# A nanobody against an HTH cro/C1-type domain-containing protein

The target's only tryptophan sits on a helix near the start of its chain, in a site that mixes aromatic, aliphatic and charged side chains. The target is an HTH cro/C1-type domain-containing protein, possibly just one domain of it, and the binder is a nanobody. Every structure and change in binding here is computed, not measured.

Target sequence: MSSQVRWSDLRDEYVEQAGGEAAFRSEKEQVLAELIGSRLAEIRRQRGLTQQQVADRMGVTKGRISQIERGKISGQDVVARFAVALGGQLHQAIYFDDGNIAAIA

Starting nanobody: QVQLVESGGGLVQAGGSLRLSCAASRRLSYIPIVAWFRQAPGKEREFVAKIIPRSGSTTYGDSVKGRFTISRDNAEYLVYLQMDSLKPEDTAVYYCAALTLVLRGGSLEEYVYWGQGTQVTVSS

Structure prediction before any mutation:
Amino acid sequence: MSSQVRWSDLRDEYVEQAGGEAAFRSEKEQVLAELIGSRLAEIRRQRGLTQQQVADRMGVTKGRISQIERGKISGQDVVARFAVALGGQLHQAIYFDDGNIAAIA
Amino acid sequence: QVQLVESGGGLVQAGGSLRLSCAASRRLSYIPIVAWFRQAPGKEREFVAKIIPRSGSTTYGDSVKGRFTISRDNAEYLVYLQMDSLKPEDTAVYYCAALTLVLRGGSLEEYVYWGQGTQVTVSS
Repeated sequence: MSSQVRWSDLRDEYVEQAGGEAAFRSEKEQVLAELIGSRLAEIRRQRGLTQQQVADRMGVTKGRISQIERGKISGQDVVARFAVALGGQLHQAIYFDDGNIAAIA
Repeated sequence: QVQLVESGGGLVQAGGSLRLSCAASRRLSYIPIVAWFRQAPGKEREFVAKIIPRSGSTTYGDSVKGRFTISRDNAEYLVYLQMDSLKPEDTAVYYCAALTLVLRGGSLEEYVYWGQGTQVTVSS
């Protein structure tokens, strides 16, 4: 173990322990899915909907909704379908550093 | 802005114990690694301990192995450092650091945060 460590070494040490850049990238993809699932659950609760109500609207089981909300998101349209079940629409937007937001669709 | 703040430092007799804590100024959503470093006067910063919160895996610098324990309880603090069997050679400023992932603009960005440090002084 080196007695000299800079802040950049923290990232490098983690990436090495994770199994390299590809393994870290895969971990980041899973983290993103978990964050998306958690936000879907938060929005569902804010709109006063149960998992069963969303499940009914999506034509899936309540258990499947629970999986999606925990980050088990497979298929490119799952988030869009969830958004419709919440009474909304999924849109893509560009966020700029100056605070401007531009919708794509 | 996120700031890390260390606490629990102080003066202690050789052979004694201290527990350091590290807090973030606001909640962090995902933290691949949290670590402690230290810097003694006239020396370069030295790795002390790290924890991988997702797995619970811990790693220690050779000079502290067996005496220090890093831990995390998912409560008020990011991480703790329990320091037992303290020696005068452990005298240093102790820094907390974290690698985090933050969702921005549809992608995860990596950020590294450092605390301002807390003084630990071990008298002989």

Numbering runs sequentially along each chain, without an antibody scheme. All mutations are in the binder. Each variant is built on the best design so far and compared with it, and its mutations are kept only if it comes out ahead.

1. K50N and E110Q neutralize two charges. Lys50 in CDR2 forms a salt bridge with target Glu13, while Glu110 in CDR3 bridges target Arg11 and Lys28 and rests on Phe24. The predicted effect is a large impairment. No reliable pose emerges, plausibly because amides cannot replace those ion pairs.

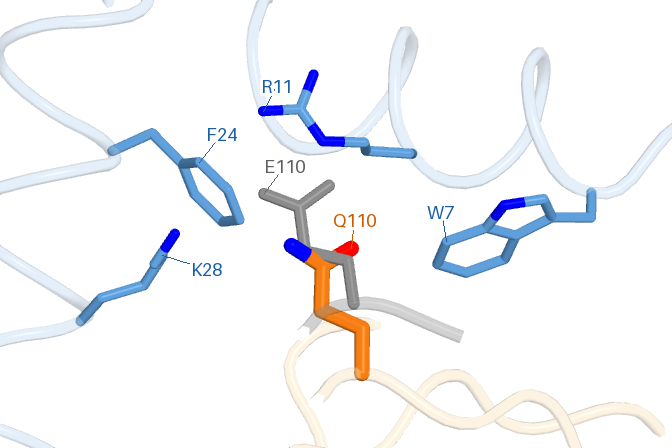
E110Q beside target Trp7, Arg11, Phe24 and Lys28, with the old side chain gray, the new one orange and target residues blue. Dashes in these pictures mark polar contacts in a single prediction; the description keeps to bonds found in a majority of the models.

2. S57M changes a CDR2 serine with no steady contact, and E110T shortens the glutamate that reaches target Arg11 and Lys28. With these, the modelled association deteriorates. The binder's placement is uncertain, but losing the carboxylate is again a reasonable suspect.

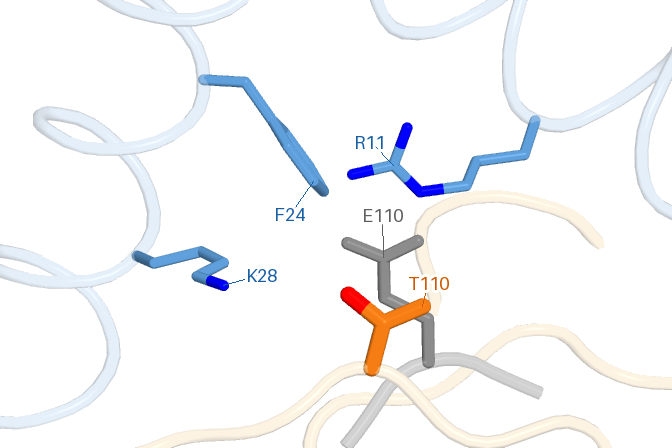
E110T with target Arg11, Phe24 and Lys28.

3. Y30G removes a CDR1 ring that touches target Val31 and hydrogen-bonds to Glu27. L101T shrinks a CDR3 leucine lying against target Lys28 and Val31. The short version: much worse predicted binding. There is no dependable pose, though stripping two hydrophobic neighbors from target Val31 could explain the loss.

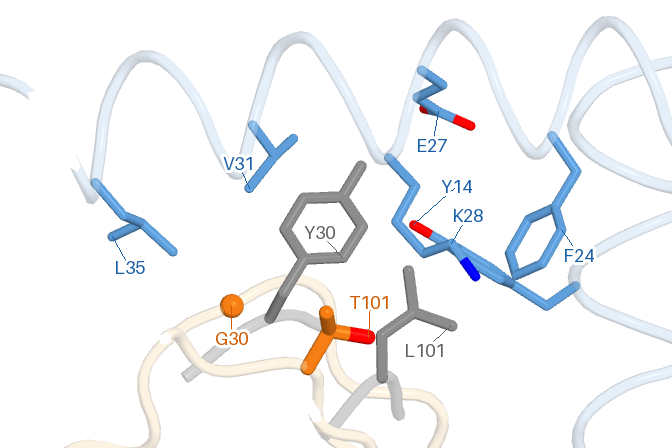
L101T and Y30G among target Glu27, Lys28 and Val31.

4. Y30F deletes the hydroxyl from the tyrosine bonded to target Glu27, and I52L moves a branch in the CDR2 side chain touching target Tyr14. The computed result is a severe impairment. That is surprising for such conservative mutations, and without a settled pose the contacts offer no explanation.

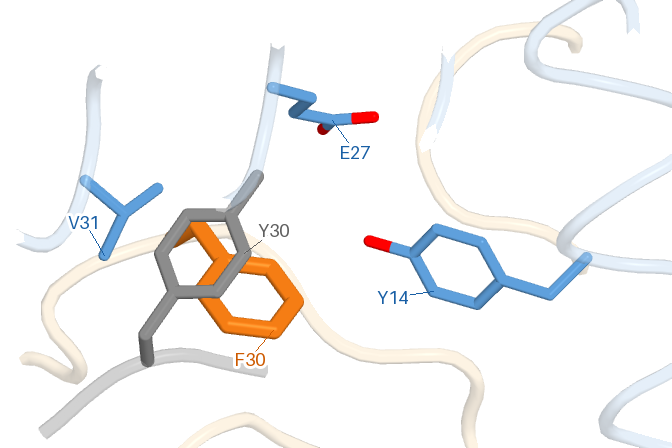
Y30F near target Tyr14, Glu27 and Val31.

5. Y30F, at the contact with target Glu27 and Val31, now accompanies E110W, at the salt bridges to target Arg11 and Lys28. The association is predicted to deteriorate sharply. No convincing pose forms. A bulky, neutral indole seems a poor substitute between two positive charges, although Phe30 may share the blame.

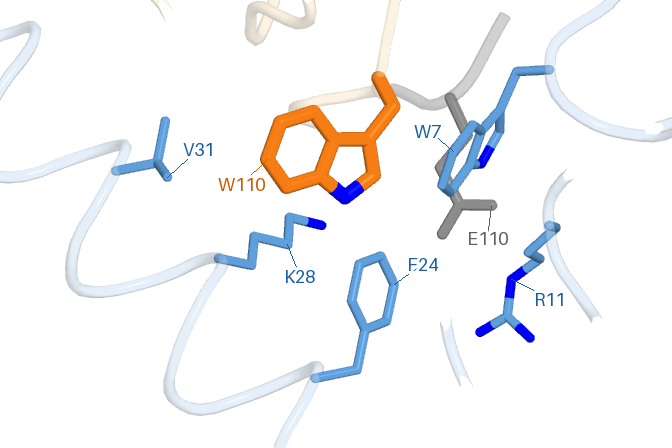
E110W with target Trp7, Arg11, Phe24 and Lys28.

6. S57T adds a methyl at a position without a steady partner, while L108A trims a CDR3 leucine nestled against target Lys28, Val31 and Leu32. In short, expect much worse binding. The complex cannot be placed reliably; alanine is probably too small to cover that greasy stretch of helix.

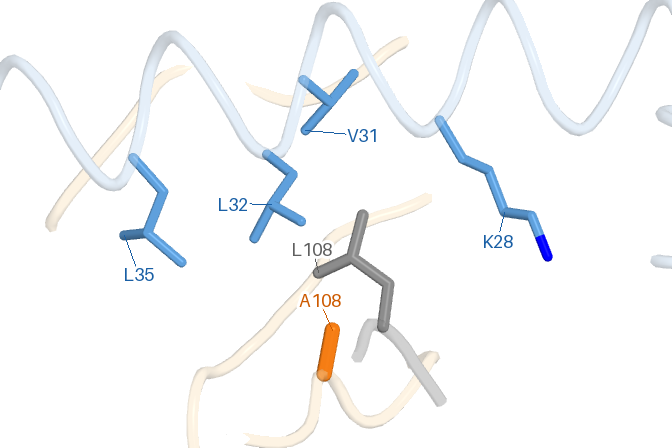
L108A facing target Lys28, Val31, Leu32 and Leu35.

7. I52L again reshapes the contact with target Tyr14, and L103Y puts a phenol where a CDR3 leucine meets target Leu32. The prediction is an impairment, with no trustworthy pose. Both variants carrying Leu52 have lost ground, which casts suspicion on it without clearing Tyr103.

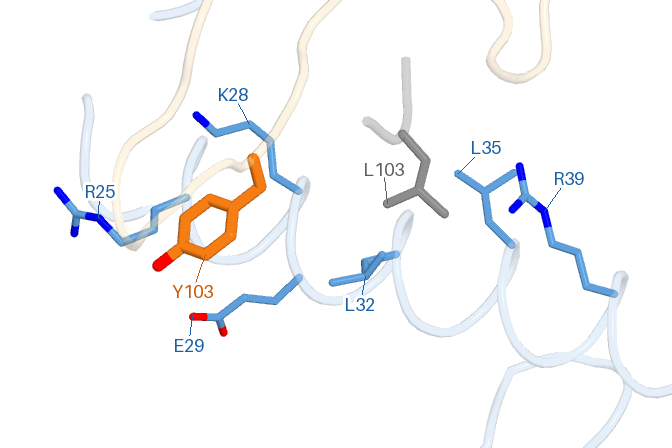
L103Y near target Lys28, Leu32 and Leu35, with the variant laid onto the earlier design's pose.

8. I52V shortens the isoleucine on target Tyr14, and V112H replaces a CDR3 valine on target Trp7. With this pair, the modelled association holds, and neither is kept. Both new residues retain their aromatic partners. Valine shares isoleucine's β-branch, which leucine lacks, so position 52 may care about shape more than size.

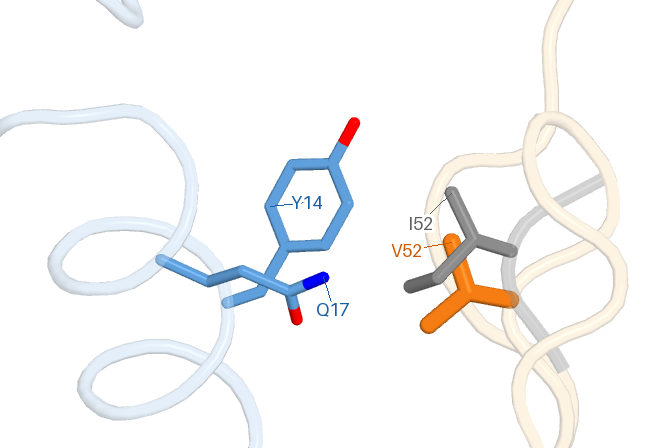
I52V beside target Tyr14 and Gln17.

9. I33G removes a CDR1 side chain that contacts target Leu10 and Tyr14, and S55R adds a charge at a CDR2 position with no regular contact. The short version: worse predicted binding. The pose is unresolved, but glycine would be expected to leave a hydrophobic gap and loosen the loop.

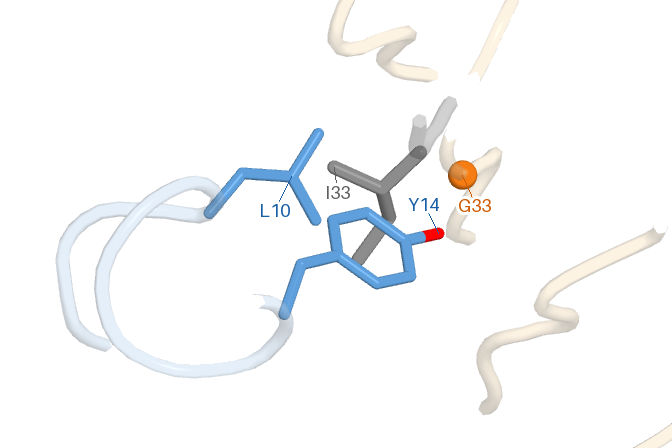
I33G with target Leu10 and Tyr14.

10. R54G removes a CDR2 arginine that grazes target Glu27, and A97Y enlarges an alanine at the base of CDR3 with no steady target contact. A large impairment is predicted, and no pose is secure. The old contacts explain little, though a tyrosine in alanine's space could cause crowding.

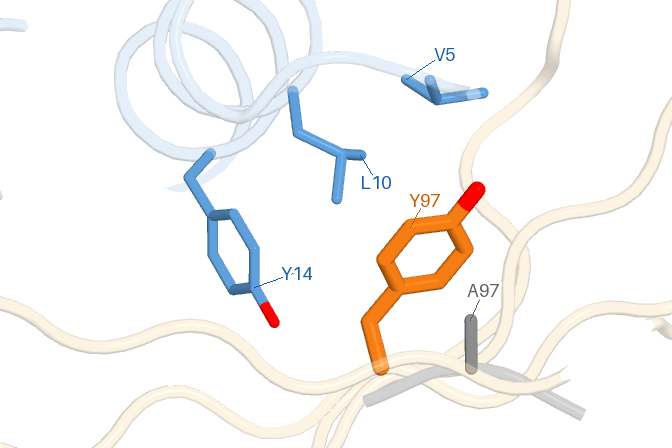
A97Y near target Val5, Leu10 and Tyr14.

11. P32L replaces a CDR1 proline resting on target Tyr14, and S55F puts a ring in place of the unengaged serine. With these, the modelled association improves, and this becomes the best design so far. Leu32 touches both Tyr14 and Phe24 of the target, while Phe55 covers target Tyr14, Gln17 and Ala18. Burying more surface around that tyrosine is the likely benefit, though the two contributions cannot be separated.

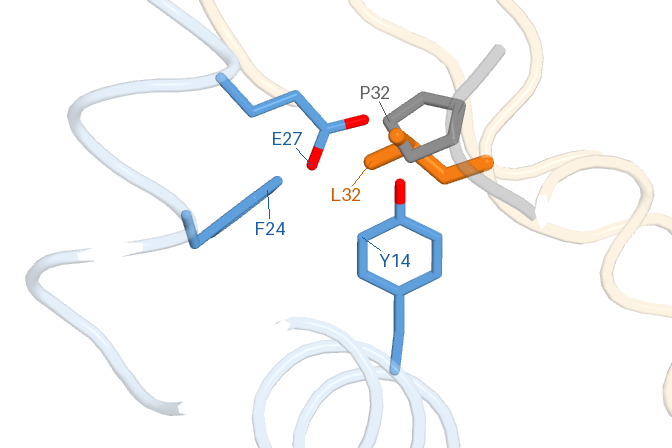
P32L with target Tyr14, Phe24 and Glu27.

12. A35Y enlarges a CDR1 alanine that now lies against target Trp7, and R54T removes what is now a salt bridge to target Glu27. In brief, predicted binding is far worse. No firm pose remains. There may be no room for a ring beside the tryptophan, and the lost ion pair could add to the cost.

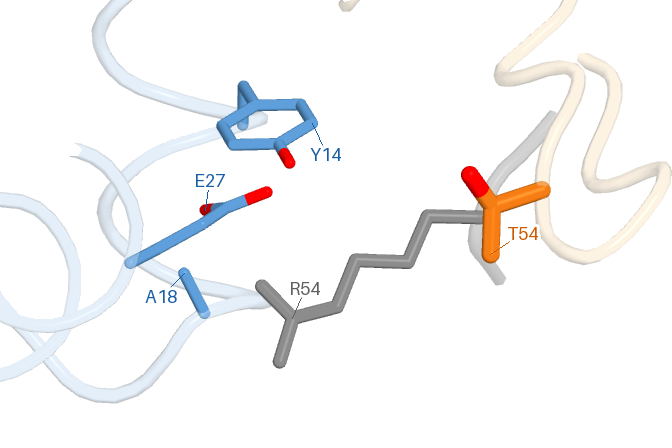
R54T near target Tyr14, Ala18 and Glu27, with the variant laid onto the earlier design's pose.

13. I33Y enlarges the isoleucine among target Trp7, Leu10 and Tyr14, and L101M swaps the leucine on target Lys28 and Val31 for a flexible chain. The computed effect is a heavy impairment. Met101 keeps its partners, but Tyr33 loses target Trp7. Binder Phe37 also leaves Trp7, binder Phe47 leaves Leu10, and binder Tyr30 loses its hydrogen bond, suggesting that the larger ring wedges the surfaces apart.

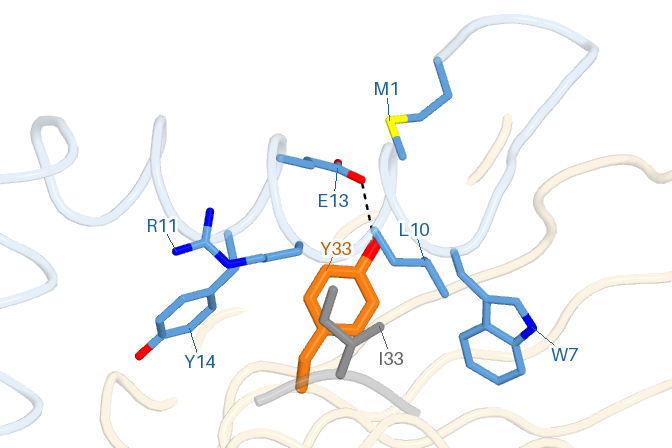
I33Y among target Trp7, Leu10 and Tyr14.

14. L32H makes the contact with target Tyr14 and Phe24 polar, and V112Y enlarges the valine on target Trp7. The association is predicted to deteriorate badly. The pose shifts: His32 hydrogen-bonds to target Glu27, Tyr112 moves to target Arg11 and Tyr14, and binder Ile33 comes off Trp7. One new hydrogen bond apparently cannot repay the disrupted packing.

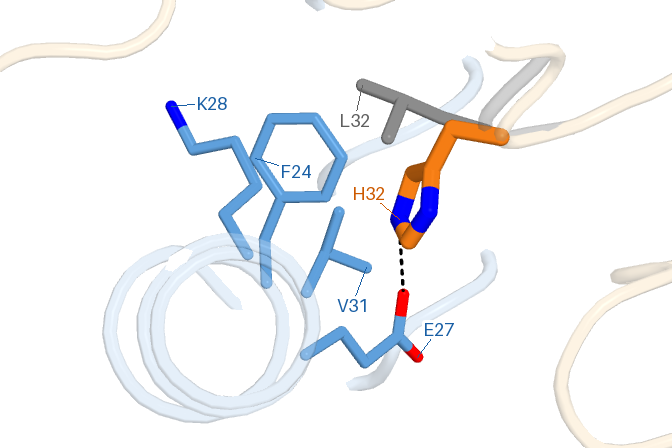
L32H near target Phe24, Glu27 and Lys28, with the old binder laid onto the new pose.

15. G105V adds a side chain where CDR3 brushes target Tyr95, and L108V shortens the leucine on target Lys28, Val31 and Leu32. The short version: likely no change in predicted binding, so neither is kept. Val105 settles against the tyrosine, while binder Tyr30 and Arg54 find new hydrogen-bond partners. Val108 retains all its neighbors, so it seems to supply enough bulk where alanine may not.

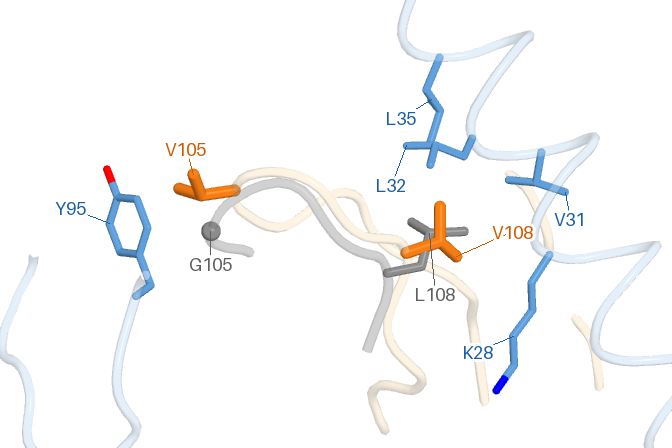
L108V and G105V with target Lys28, Val31, Leu32 and Tyr95.

16. L28D in CDR1 and T100A in CDR3 change two residues without steady target contacts. The prediction is an improvement, making this the best design so far. Ala100 still has no partner, and Asp28 lies near the like charge of target Glu42, so direct contacts do not explain it. The effect may be indirect: binder Glu44 gains a hydrogen bond to target Gln4, and binder Leu103 reaches target Leu35. Meanwhile binder Phe37 and Phe47 leave target Leu10, and binder Tyr30 loses its bond to Glu27, which therefore looks dispensable.

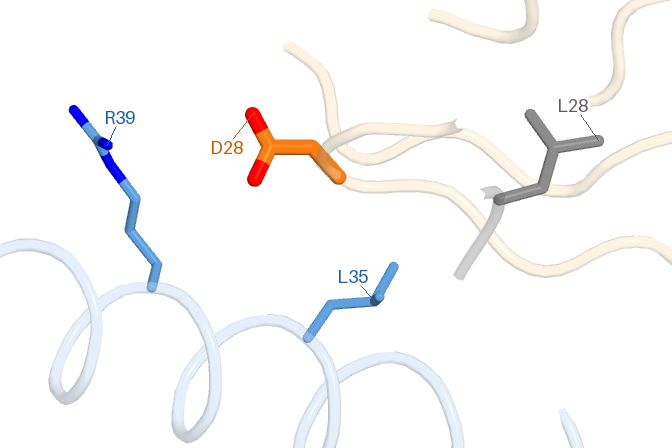
L28D near target Leu35 and Arg39, with the old binder laid onto the new pose.

17. Y30K replaces the ring on target Val31, and R54H replaces the arginine paired with target Glu27. With these, the modelled association holds, and neither is carried forward. Lys30 still meets the valine, presumably through its methylenes, while His54 only skims target Tyr14 and Glu27. Neither the ring nor that salt bridge appears essential here.

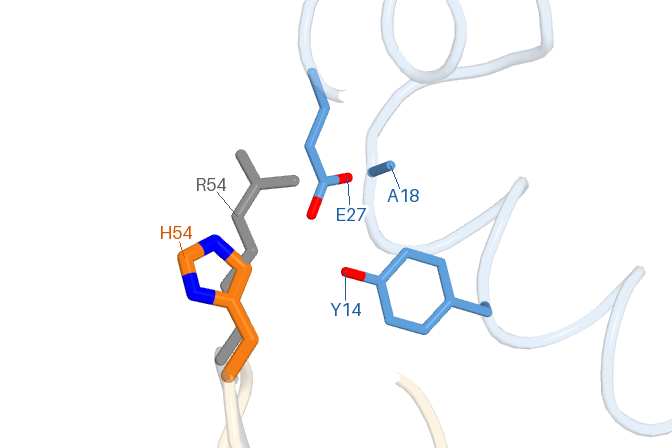
R54H with target Tyr14, Ala18 and Glu27.

18. Y30K, again at target Val31, is joined by E110D, which shortens the acid bridging target Arg11 and Lys28. In short, expect worse binding. Asp110 keeps both salt bridges but no longer packs along the arginine, and binder Leu103 leaves target Leu35. Since Lys30 was tolerated in the previous variant, the shorter reach of aspartate is the likelier cause.

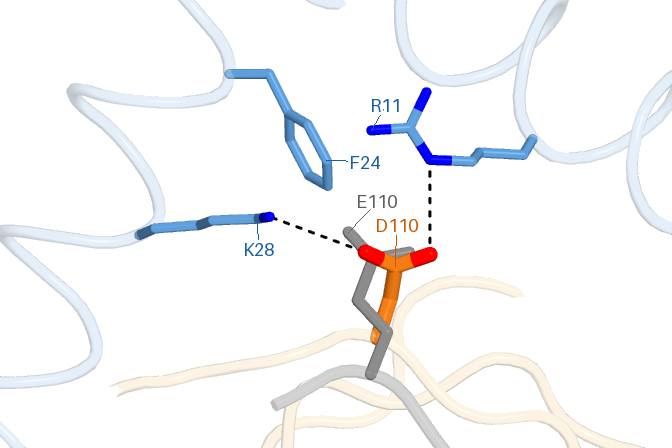
E110D with target Arg11, Phe24 and Lys28.

19. F55Y adds a hydroxyl to the ring on target Tyr14, Gln17 and Ala18, and V112F enlarges the valine on target Trp7. The computed outcome is an impairment. Tyr55 keeps its contacts and adds a hydrogen bond to target Glu27. Phe112 still touches Trp7, but binder Ala35 and Phe37 lose it, suggesting that a six-membered ring at 112 displaces its neighbors.

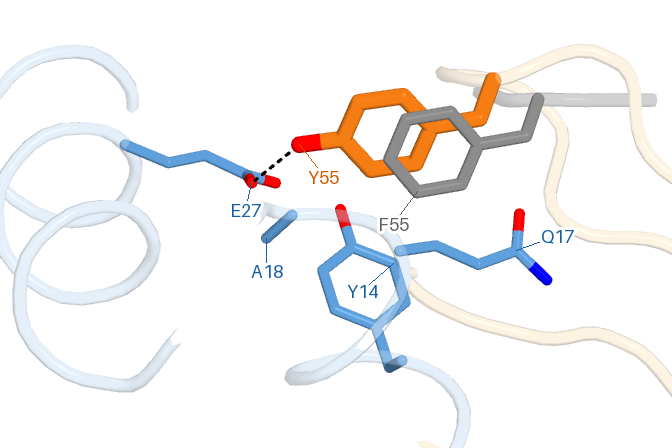
F55Y with target Tyr14, Gln17, Ala18 and Glu27.

The best design overall is variant 16, carrying L28D, P32L, S55F and T100A. It is predicted to bind far better than the starting nanobody, with moderate confidence in the modelled interface.

Final nanobody: QVQLVESGGGLVQAGGSLRLSCAASRRDSYILIVAWFRQAPGKEREFVAKIIPRFGSTTYGDSVKGRFTISRDNAEYLVYLQMDSLKPEDTAVYYCAALALVLRGGSLEEYVYWGQGTQVTVSS

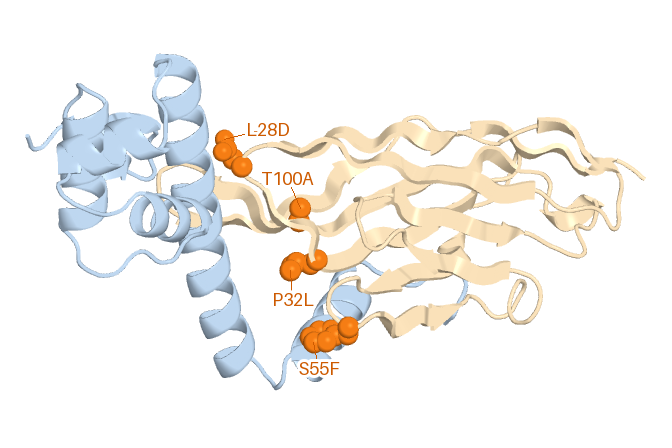
The whole final complex, with the target pale blue, the binder pale orange and side chains that differ from the start as orange spheres.

The predictions favor close hydrophobic coverage of three patches, with the caution that every mutation was tested in a pair. Target Tyr14 is best served by binder Leu32, Ile33, a β-branched residue at 52 and Phe55. Target Trp7 sits among binder Ile33, Ala35, Phe37, Ala97, Leu99, Val112 and Trp114, where existing sizes seem to suit it. The target helix bearing Lys28, Val31, Leu32 and Leu35 takes aliphatic side chains at binder positions 101, 103 and 108.

Among the charges, the predictions favor a full-length glutamate at binder position 110 for target Arg11 and Lys28 and, less certainly, binder Lys50 for target Glu13. Asp28 and Ala100 are favored together, for reasons the contacts leave unclear. Binder positions 30 and 54 allow some variation. The changes to avoid are cutting packed side chains down to glycine or alanine, putting large rings at 33, 35, 97 or 112, and giving up hydrophobic fit for an extra hydrogen bond.